# A minibinder against a bacterial methyltransferase DNA-binding domain

The surface covered by this binder was mainly a helical stretch of the target, where a valine and a leucine lay among arginines and acidic residues, together with a glutamate on a separate loop. The target was a bacterial methylated-DNA-[protein]-cysteine S-methyltransferase DNA binding domain-containing protein.

Target sequence: MRARGSTSSGTNSRWHRVYAAVRRIPRGRVATYGQVAELAGLAGMARQVGYALHALPEGSTVPWHRVVNARGFISMRRSAGGCDVEQRLRLEREGVTFNDAGRLSLEQFCWRPDGDHS

Starting minibinder, 67 residues: QLDIDKVFKAAAKLKRLDGFSDRELVLLAMRYMKKKGLSREELREIFKEEGKKNPEFEKYFEEFKAQ

Modelled complex:
């Protein structure tokens, strides 16, 4: 029995499922960390979604900017150097709007993958 | 506090990695800064200083003003 998966494997990790779920979020829509966790088979593990997105390299094509917290705020940690600003600019380019407190309307912008947007 | 350098650094990254045009970035950055509470005059001063480095920014600032 081998216990060495963490040194060379990662292609079938739960993070791969997170990234696949995030890629499904349409332009101009958002999903919460909890929704992404559920889609990735990680129900109740929203923090793992945050870790997976933090691990993405610069220039990744995974649309991490479309993932927000359950209150409609951009709460990506820190990414150094302005990841919160970057995320907001990307979302605004896609037509997502934020109120004066920096909150977007989940009622308006949250993606509903199981059917039409209603 | 709004950090203006952070805004322009994020914009430069978006241009490099995602093909945002200069026009698109200036307009989006100005809208973001306005929503963060900067007045029209503060925006004018910021983009005057950036326009010294990049003269085409002034035409995009004028386009933003017309909105």
């Amino acid at each position: 029995m081998r216990a060495r998966g963490s040194t060379s494997s990662g292609t079938n990790s739960r993070w791969h499922r997170v990234y696949a779920a995030v890629r499904r979020i349409p332009r101009g829509r958002v999903a919460t960390y909890g929704q992404v966790a559920e889609l990735a088979g990680l129900a109740g593990m929203a923090r793992q979604v945050g870790y997976a997105l933090h691990a993405l390299p610069e220039g990744s094509t995974v649309p991490w900017h479309r993932v927000v917290n359950a209150r409609g705020f951009i709460s990506m940690r820190r990414s150094a150097g302005g990841c919160d600003v970057e995320q907001r600019l990307r979302l605004e380019r896609e037509g997502v709007t934020f109120n004066d407190a920096g909150r977007l309307s989940l009622e308006q912008f949250c993606w509903r993958p199981d059917g039409d947007h209603s | 506090q709004l950090d203006i350098d952070k805004v322009f650094k994020a914009a430069a990254k978006l241009k490099r990695l995602d093909g945002f045009s200069d026009r698109e970035l200036v307009l989006l950055a100005m809208r973001y800064m306005k929503k963060k509470g900067l007045s029209r005059e503060e925006l004018r001063e910021i983009f005057k200083e950036e326009g010294k480095k990049n003269p085409e920014f002034e035409k995009y600032f004028e386009e933003f003003k017309a909105q």

All structures and binding effects described here were computed, and none was measured. Each variant was made from the running best and compared with it, and mutations always refer to the binder.

## Helix 1, the loop and helix 2

The K6→S + F20→Y variant was predicted to bind more weakly than the running best, at this point the starting design. It removed a positive charge from helix 1 and added a hydroxyl to an aromatic ring in the following loop. Neither design could be placed reliably on the target, so contacts offered no explanation.

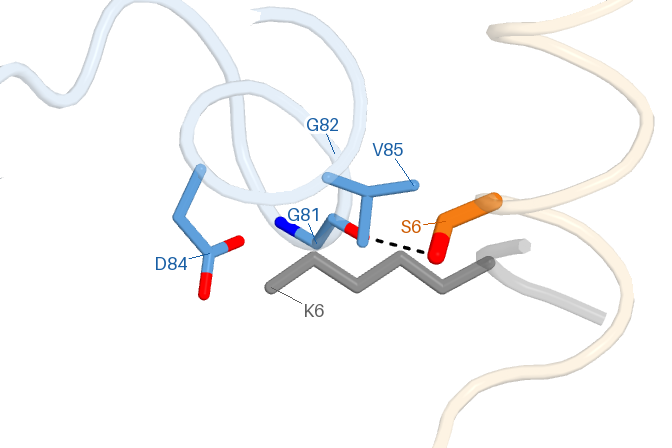
K6→S near target G81, G82, D84 and V85, with the old side chain in gray, the new one in orange and target residues in blue. Only one of the repeated predictions is pictured each time, with dashes for its possible hydrogen bonds; the discussion ignores those that don't recur across predictions.

Following K6→E, the modelled complex was less stable. Reversing the charge might have put the binder at odds with a nearby acidic target residue, but with no dependable binding geometry for either design this was only an inference. The starting design remained the running best.

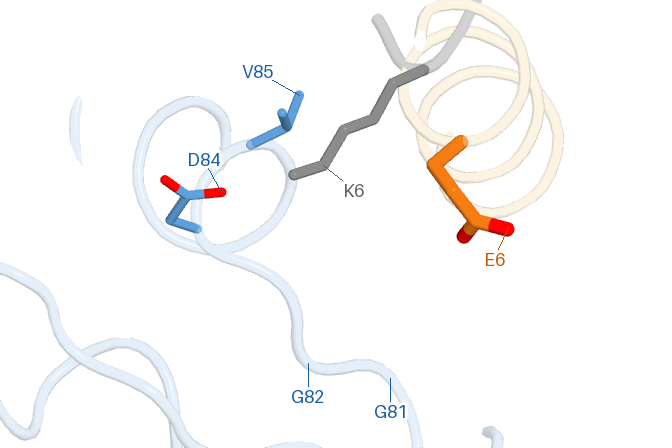
K6→E near target G81, G82, D84 and V85.

With K35→S, predicted binding went up sharply, and the binder took up a well-defined position on the target. The new serine in helix 2 only grazed target R88, too little to explain the gain. Removing a long, positive side chain from the vicinity of that arginine plausibly mattered more than anything serine added. The mutation was carried forward.

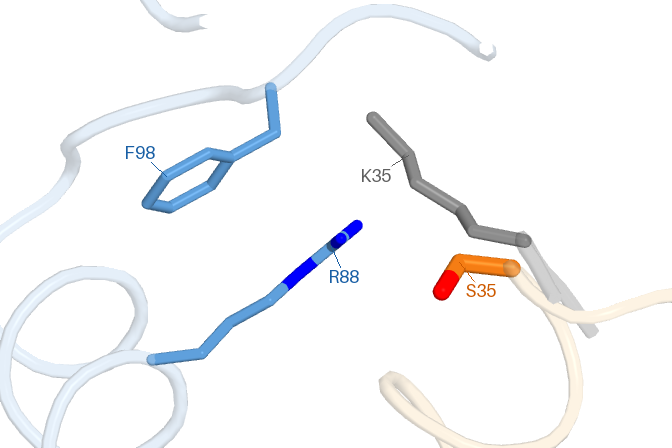
K35→S with target R88 and F98.

Carrying L17→I + E24→P, the binder formed a much weaker predicted interaction than the running best. Its L17 in helix 1 had rested against target E58, and its E24 in helix 2 had formed a salt bridge with target R93. The variant had no reliable placement. Proline removes the charge and can disturb a helix, while isoleucine branches closer to the backbone than leucine, so either mutation could have contributed.

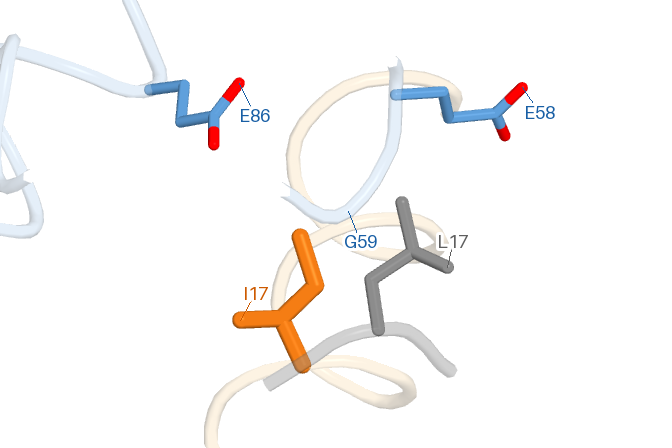
L17→I with target E58, G59 and E86.

The Y32→N variant was expected to bind far more weakly than the running best. The tyrosine in helix 2 had lain against target V85 and R88, and with asparagine the binding geometry became uncertain. An aromatic ring can cover both a small hydrophobic group and part of an arginine side chain, which a short polar amide probably could not do.

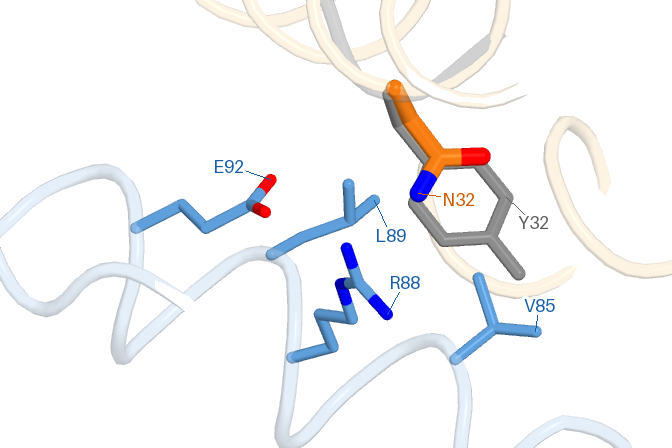
Y32→N, overlaid on the earlier design's pose, with target V85, R88, L89 and E92.

Following A10→V, the modelled complex was more stable. Both alanine and valine at this helix 1 position touched target V85 and E86. Since the partners stayed the same, the likely benefit was a snugger fit, with valine's extra methyl groups filling space beside the target valine and the glutamate's carbon chain. V10 joined S35 in the running best.

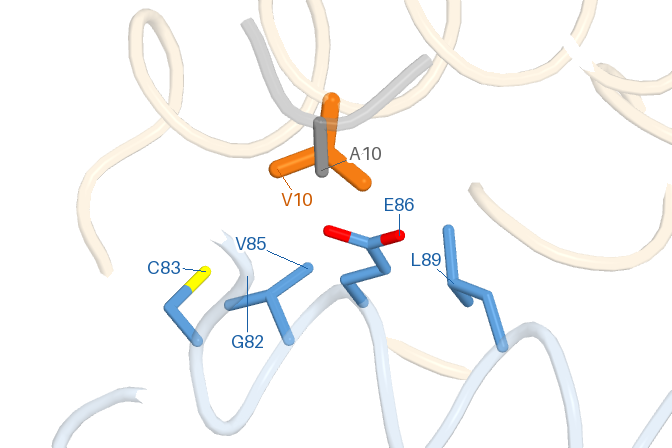
A10→V with target G82, C83, V85, E86 and L89.

## Around target R93

With L28→F, predicted binding fell steeply. The leucine in helix 2 had packed against target E92 and R93, whereas the phenylalanine variant could not be positioned with confidence. Both side chains are hydrophobic, which suggested a problem of shape: a broad, rigid ring may not have fitted where the leucine did.

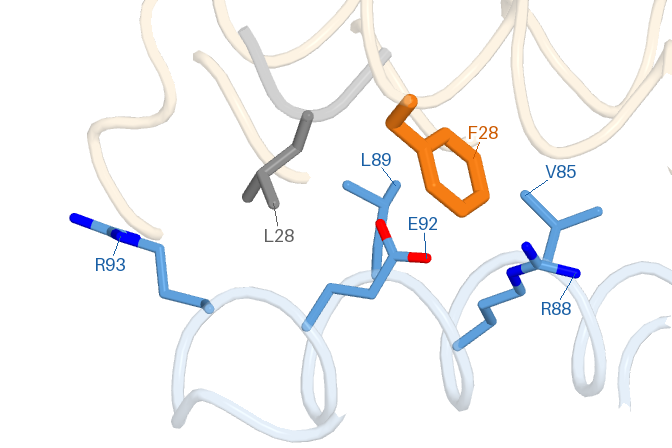
L28→F with target V85, R88, L89, E92 and R93.

Carrying F20→H, the binder made a far weaker modelled interaction than the running best. The loop phenylalanine had sat against target R90 and R93, and no trustworthy arrangement emerged with histidine. Arginines often associate with the faces of aromatic rings, and histidine's smaller, more polar ring was probably a poorer partner for them.

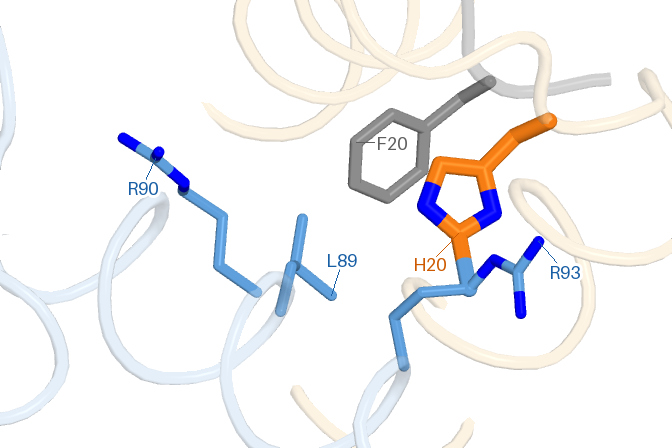
F20→H with target L89, R90 and R93.

The E24→L variant was predicted to bind much more weakly than the running best. It gave up the carboxylate that had paired with target R93, and its position on the target was unresolved. Leucine is comfortable in helices, so this result pointed to the lost charge more clearly than the earlier variant containing proline had.

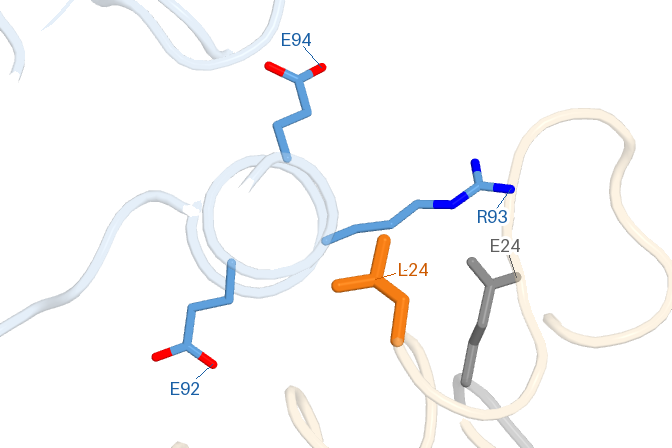
E24→L, overlaid on the earlier design's pose, with target E92, R93 and E94.

## The acidic patch and the binder's periphery

Following K6→R + K13→L, the computed complex was far less stable. In helix 1, binder K6 had formed a salt bridge with target D84 and touched V85, while binder K13 had both packed against and paired its charge with target E58 and E86. The variant lacked a dependable placement. Putting leucine between acidic residues seemed the more drastic change, but arginine's bulkier end at position 6 could not be ruled out as a cause.

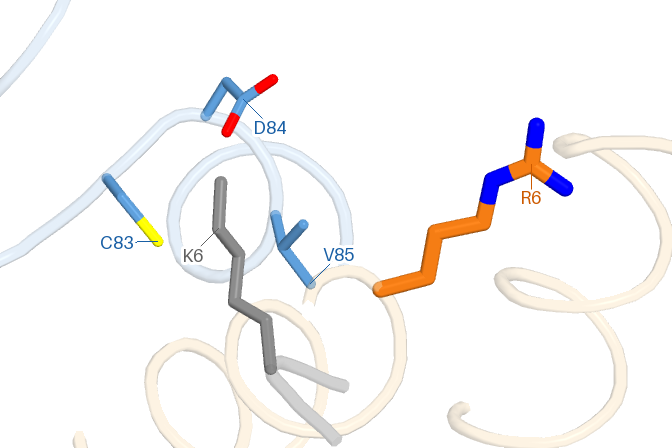
K6→R, overlaid on the earlier design's pose, with target C83, D84 and V85.

With Q1→P + I46→V, predicted binding dropped a long way. Neither the binder's first residue nor position 46 in helix 3 kept up contact with the target, before or after, so the contacts did not explain the loss. An effect on the binder's own fold was one possibility.

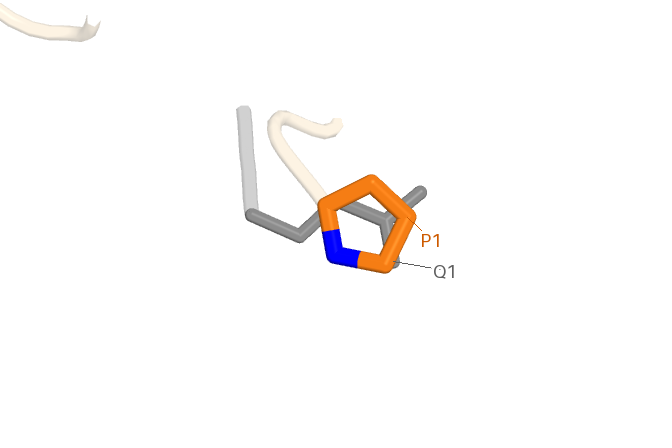
Q1→P, with no target residue near enough to be drawn.

## Around target L89 and R90

Carrying F20→W + F57→Y, the binder formed a stronger predicted interaction than the running best. Tryptophan kept the loop's contacts with target R90 and R93 and also reached L89, while position 57 in helix 4 had no lasting target contact in either form. The larger ring was an appealing explanation, since it offers surface to both arginine and leucine, but this variant alone could not apportion the credit. Both mutations were carried forward.

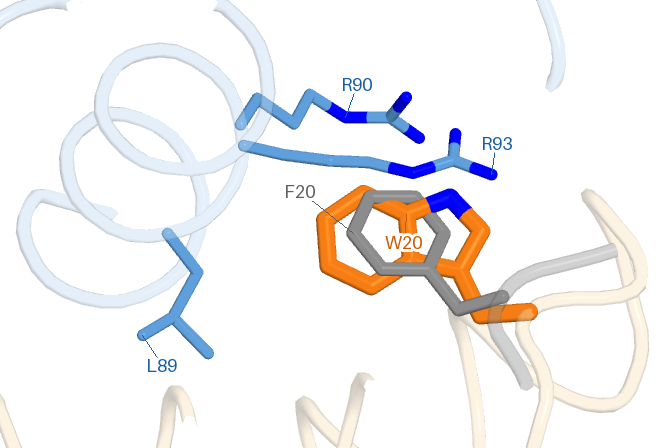
F20→W with target L89, R90 and R93.

The V7→F variant was expected to bind far more weakly than the running best. Valine in helix 1 had only brushed target V85, whereas phenylalanine packed against V85 and L89, and binder K13 gained a hydrogen bond to the backbone of target G81. However, binder R16 lost its salt bridge with target E58, and binder Y32 came away from target V85. The new ring may have crowded the tyrosine and shifted the helix, so that closer local contact came at the expense of the overall fit.

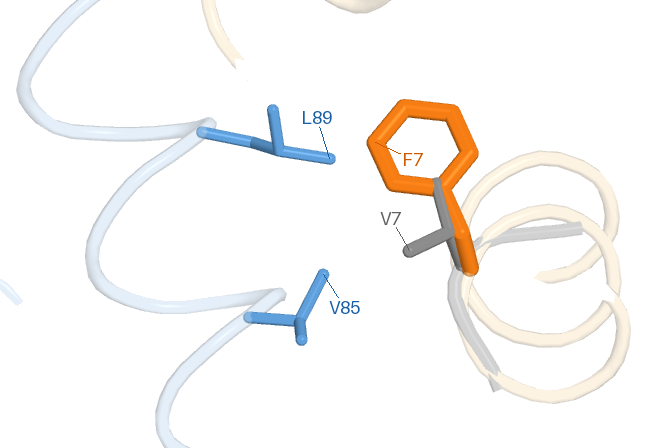
V7→F with target V85 and L89.

Following D18→A + L27→A, the modelled complex was less stable. D18 in helix 1 had made a salt bridge with target R90, which alanine scarcely reached; position 27 in helix 2 had no persistent target contact either way. Elsewhere, binder K13 replaced R16 as the salt-bridge partner of target E58, and binder E24 gained packing against target R93. Losing the charge pair with R90 was a reasonable explanation, although trimming L27 might also have loosened the binder internally.

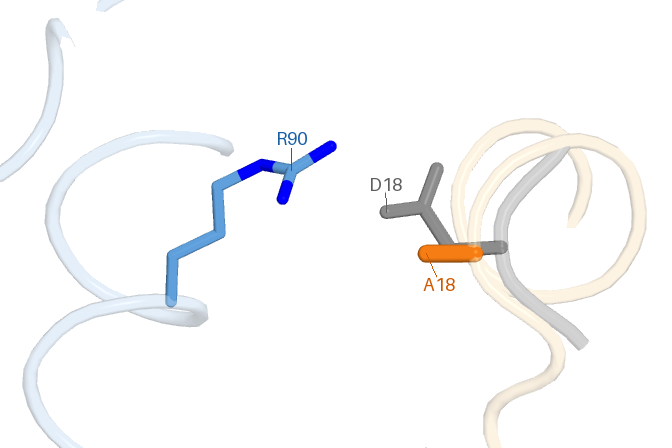
D18→A with target R90.

With W20→F, predicted binding went down sharply. This reversal left binder Y57 in place and so isolated the value of tryptophan in the running best. Phenylalanine still touched target L89, R90 and R93, but binder K6 lost its hold on target D84 and V85, and binder L28 moved from target R93 to L89. A new salt bridge between binder R31 and target E92, and packing of binder E24 against target R93, did not compensate. The larger ring may have helped set how the whole binder sat.

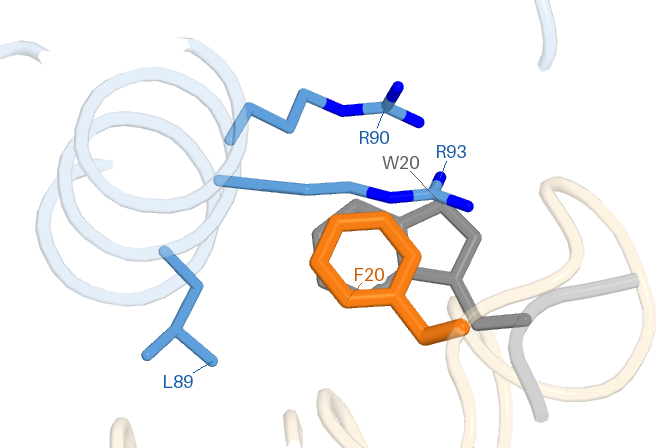
W20→F with target L89, R90 and R93.

## Along the target from D84 to R93

Carrying K6→L, the binder had a weaker computed interaction than the running best. The lysine's salt bridge with target D84 and its packing against V85 gave way to a leucine contact with target G82, although binder K13 gained a salt bridge with target E58. Lysine probably suited this spot because it supplied both a positive tip for the aspartate and a hydrocarbon stem for the valine. That reading also fitted the earlier variants with serine or glutamate here.

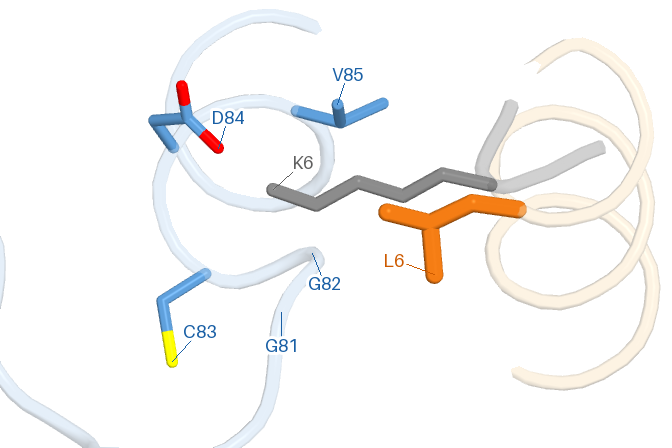
K6→L with target G81, G82, C83, D84 and V85.

The E24→R variant was predicted to bind far more weakly than the running best. Arginine did pack against target R93, but it brought like charges together where there had been a salt bridge. Helix 1 suffered too, as binder K13, L14 and R16 lost their respective packing against target E86, packing against R90 and salt bridge with E58. Together with the leucine result, this suggested that position 24 needed its negative charge.

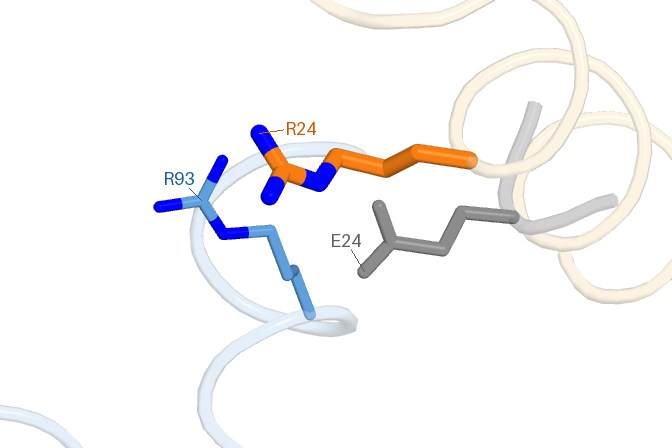
E24→R with target R93.

Following L28→W, the modelled complex was much less stable. The leucine's fit against target E92 and R93 was replaced by an uncertain binding geometry, as had happened with phenylalanine. The side chain that served well at binder position 20 was apparently too bulky for this site on helix 2.

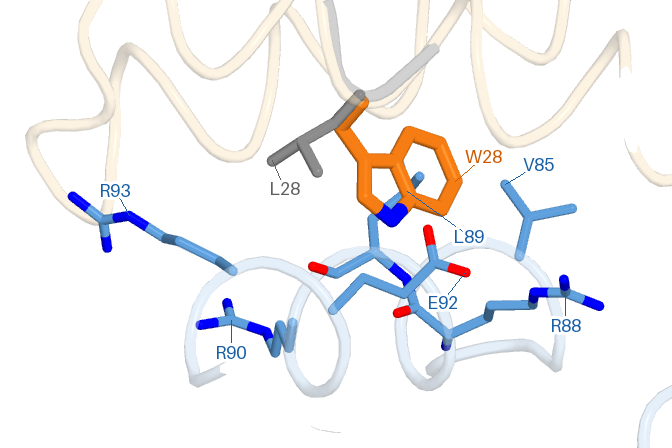
L28→W, overlaid on the earlier design's pose, with target V85, R88, L89, R90, E92 and R93.

With W20→F + K36→Q, predicted binding fell greatly. Glutamine removed a positive charge in helix 2 that had lain close to target R88, and made no steady contact itself. Phenylalanine again retained target L89, R90 and R93, and binder K6 again lost target D84 and V85. Binder K13 exchanged packing against target E86 for a salt bridge with E58, and binder D18 gained a backbone hydrogen bond to target R93. Any relief of repulsion at position 36 seemed too small to offset losing the tryptophan.

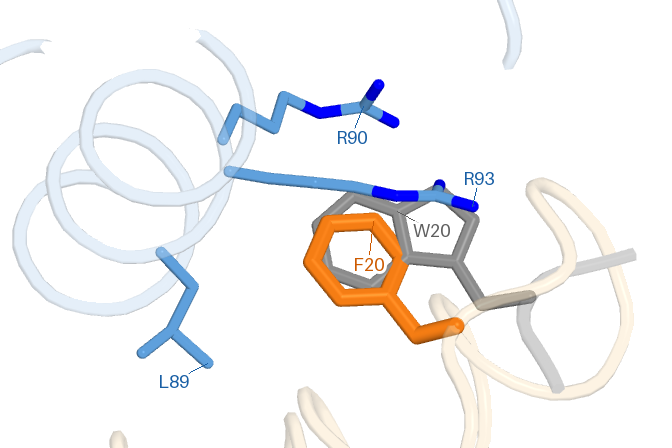
W20→F, from the variant also carrying K36→Q, with target L89, R90 and R93.

## The interface as a whole

The overall best design carried A10→V + F20→W + K35→S + F57→Y. It was predicted to bind far better than the starting design, with a confidently modelled interface in which binder S35 formed a hydrogen bond to target R88.

Final sequence: QLDIDKVFKVAAKLKRLDGWSDRELVLLAMRYMKSKGLSREELREIFKEEGKKNPEYEKYFEEFKAQ

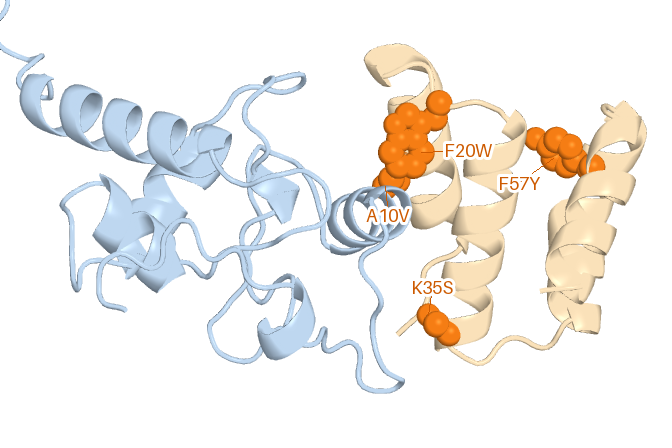
The whole final complex, with the target in pale blue, the binder in pale orange and the side chains that differ from the start as orange spheres.

The predictions favored a binder that covered the target's helical stretch with closely sized nonpolar and aromatic side chains. Helix 1 supplied V10 against target V85 and E86, and L14, which was never varied, against target E86, L89 and R90. The loop did best with tryptophan at position 20, spanning target L89, R90 and R93. On helix 2, the preferred residues were leucine at 28, against target E92 and R93, and tyrosine at 32, over target V85, R88 and L89.

Around that packing, the predictions favored complementary charges. The clearest cases were binder K6 opposite target D84 and binder E24 opposite target R93. Support was less direct for binder K13 with target E86, R16 with E58 and D18 with R90, since none was mutated alone. Beside target R88, a small neutral serine at binder position 35 was much preferred to lysine.

The changes to avoid, by these predictions, were aromatic bulk at binder positions 7 and 28, a smaller ring at 20, a short polar residue at 32, and removal or reversal of the charge at 6 or 24.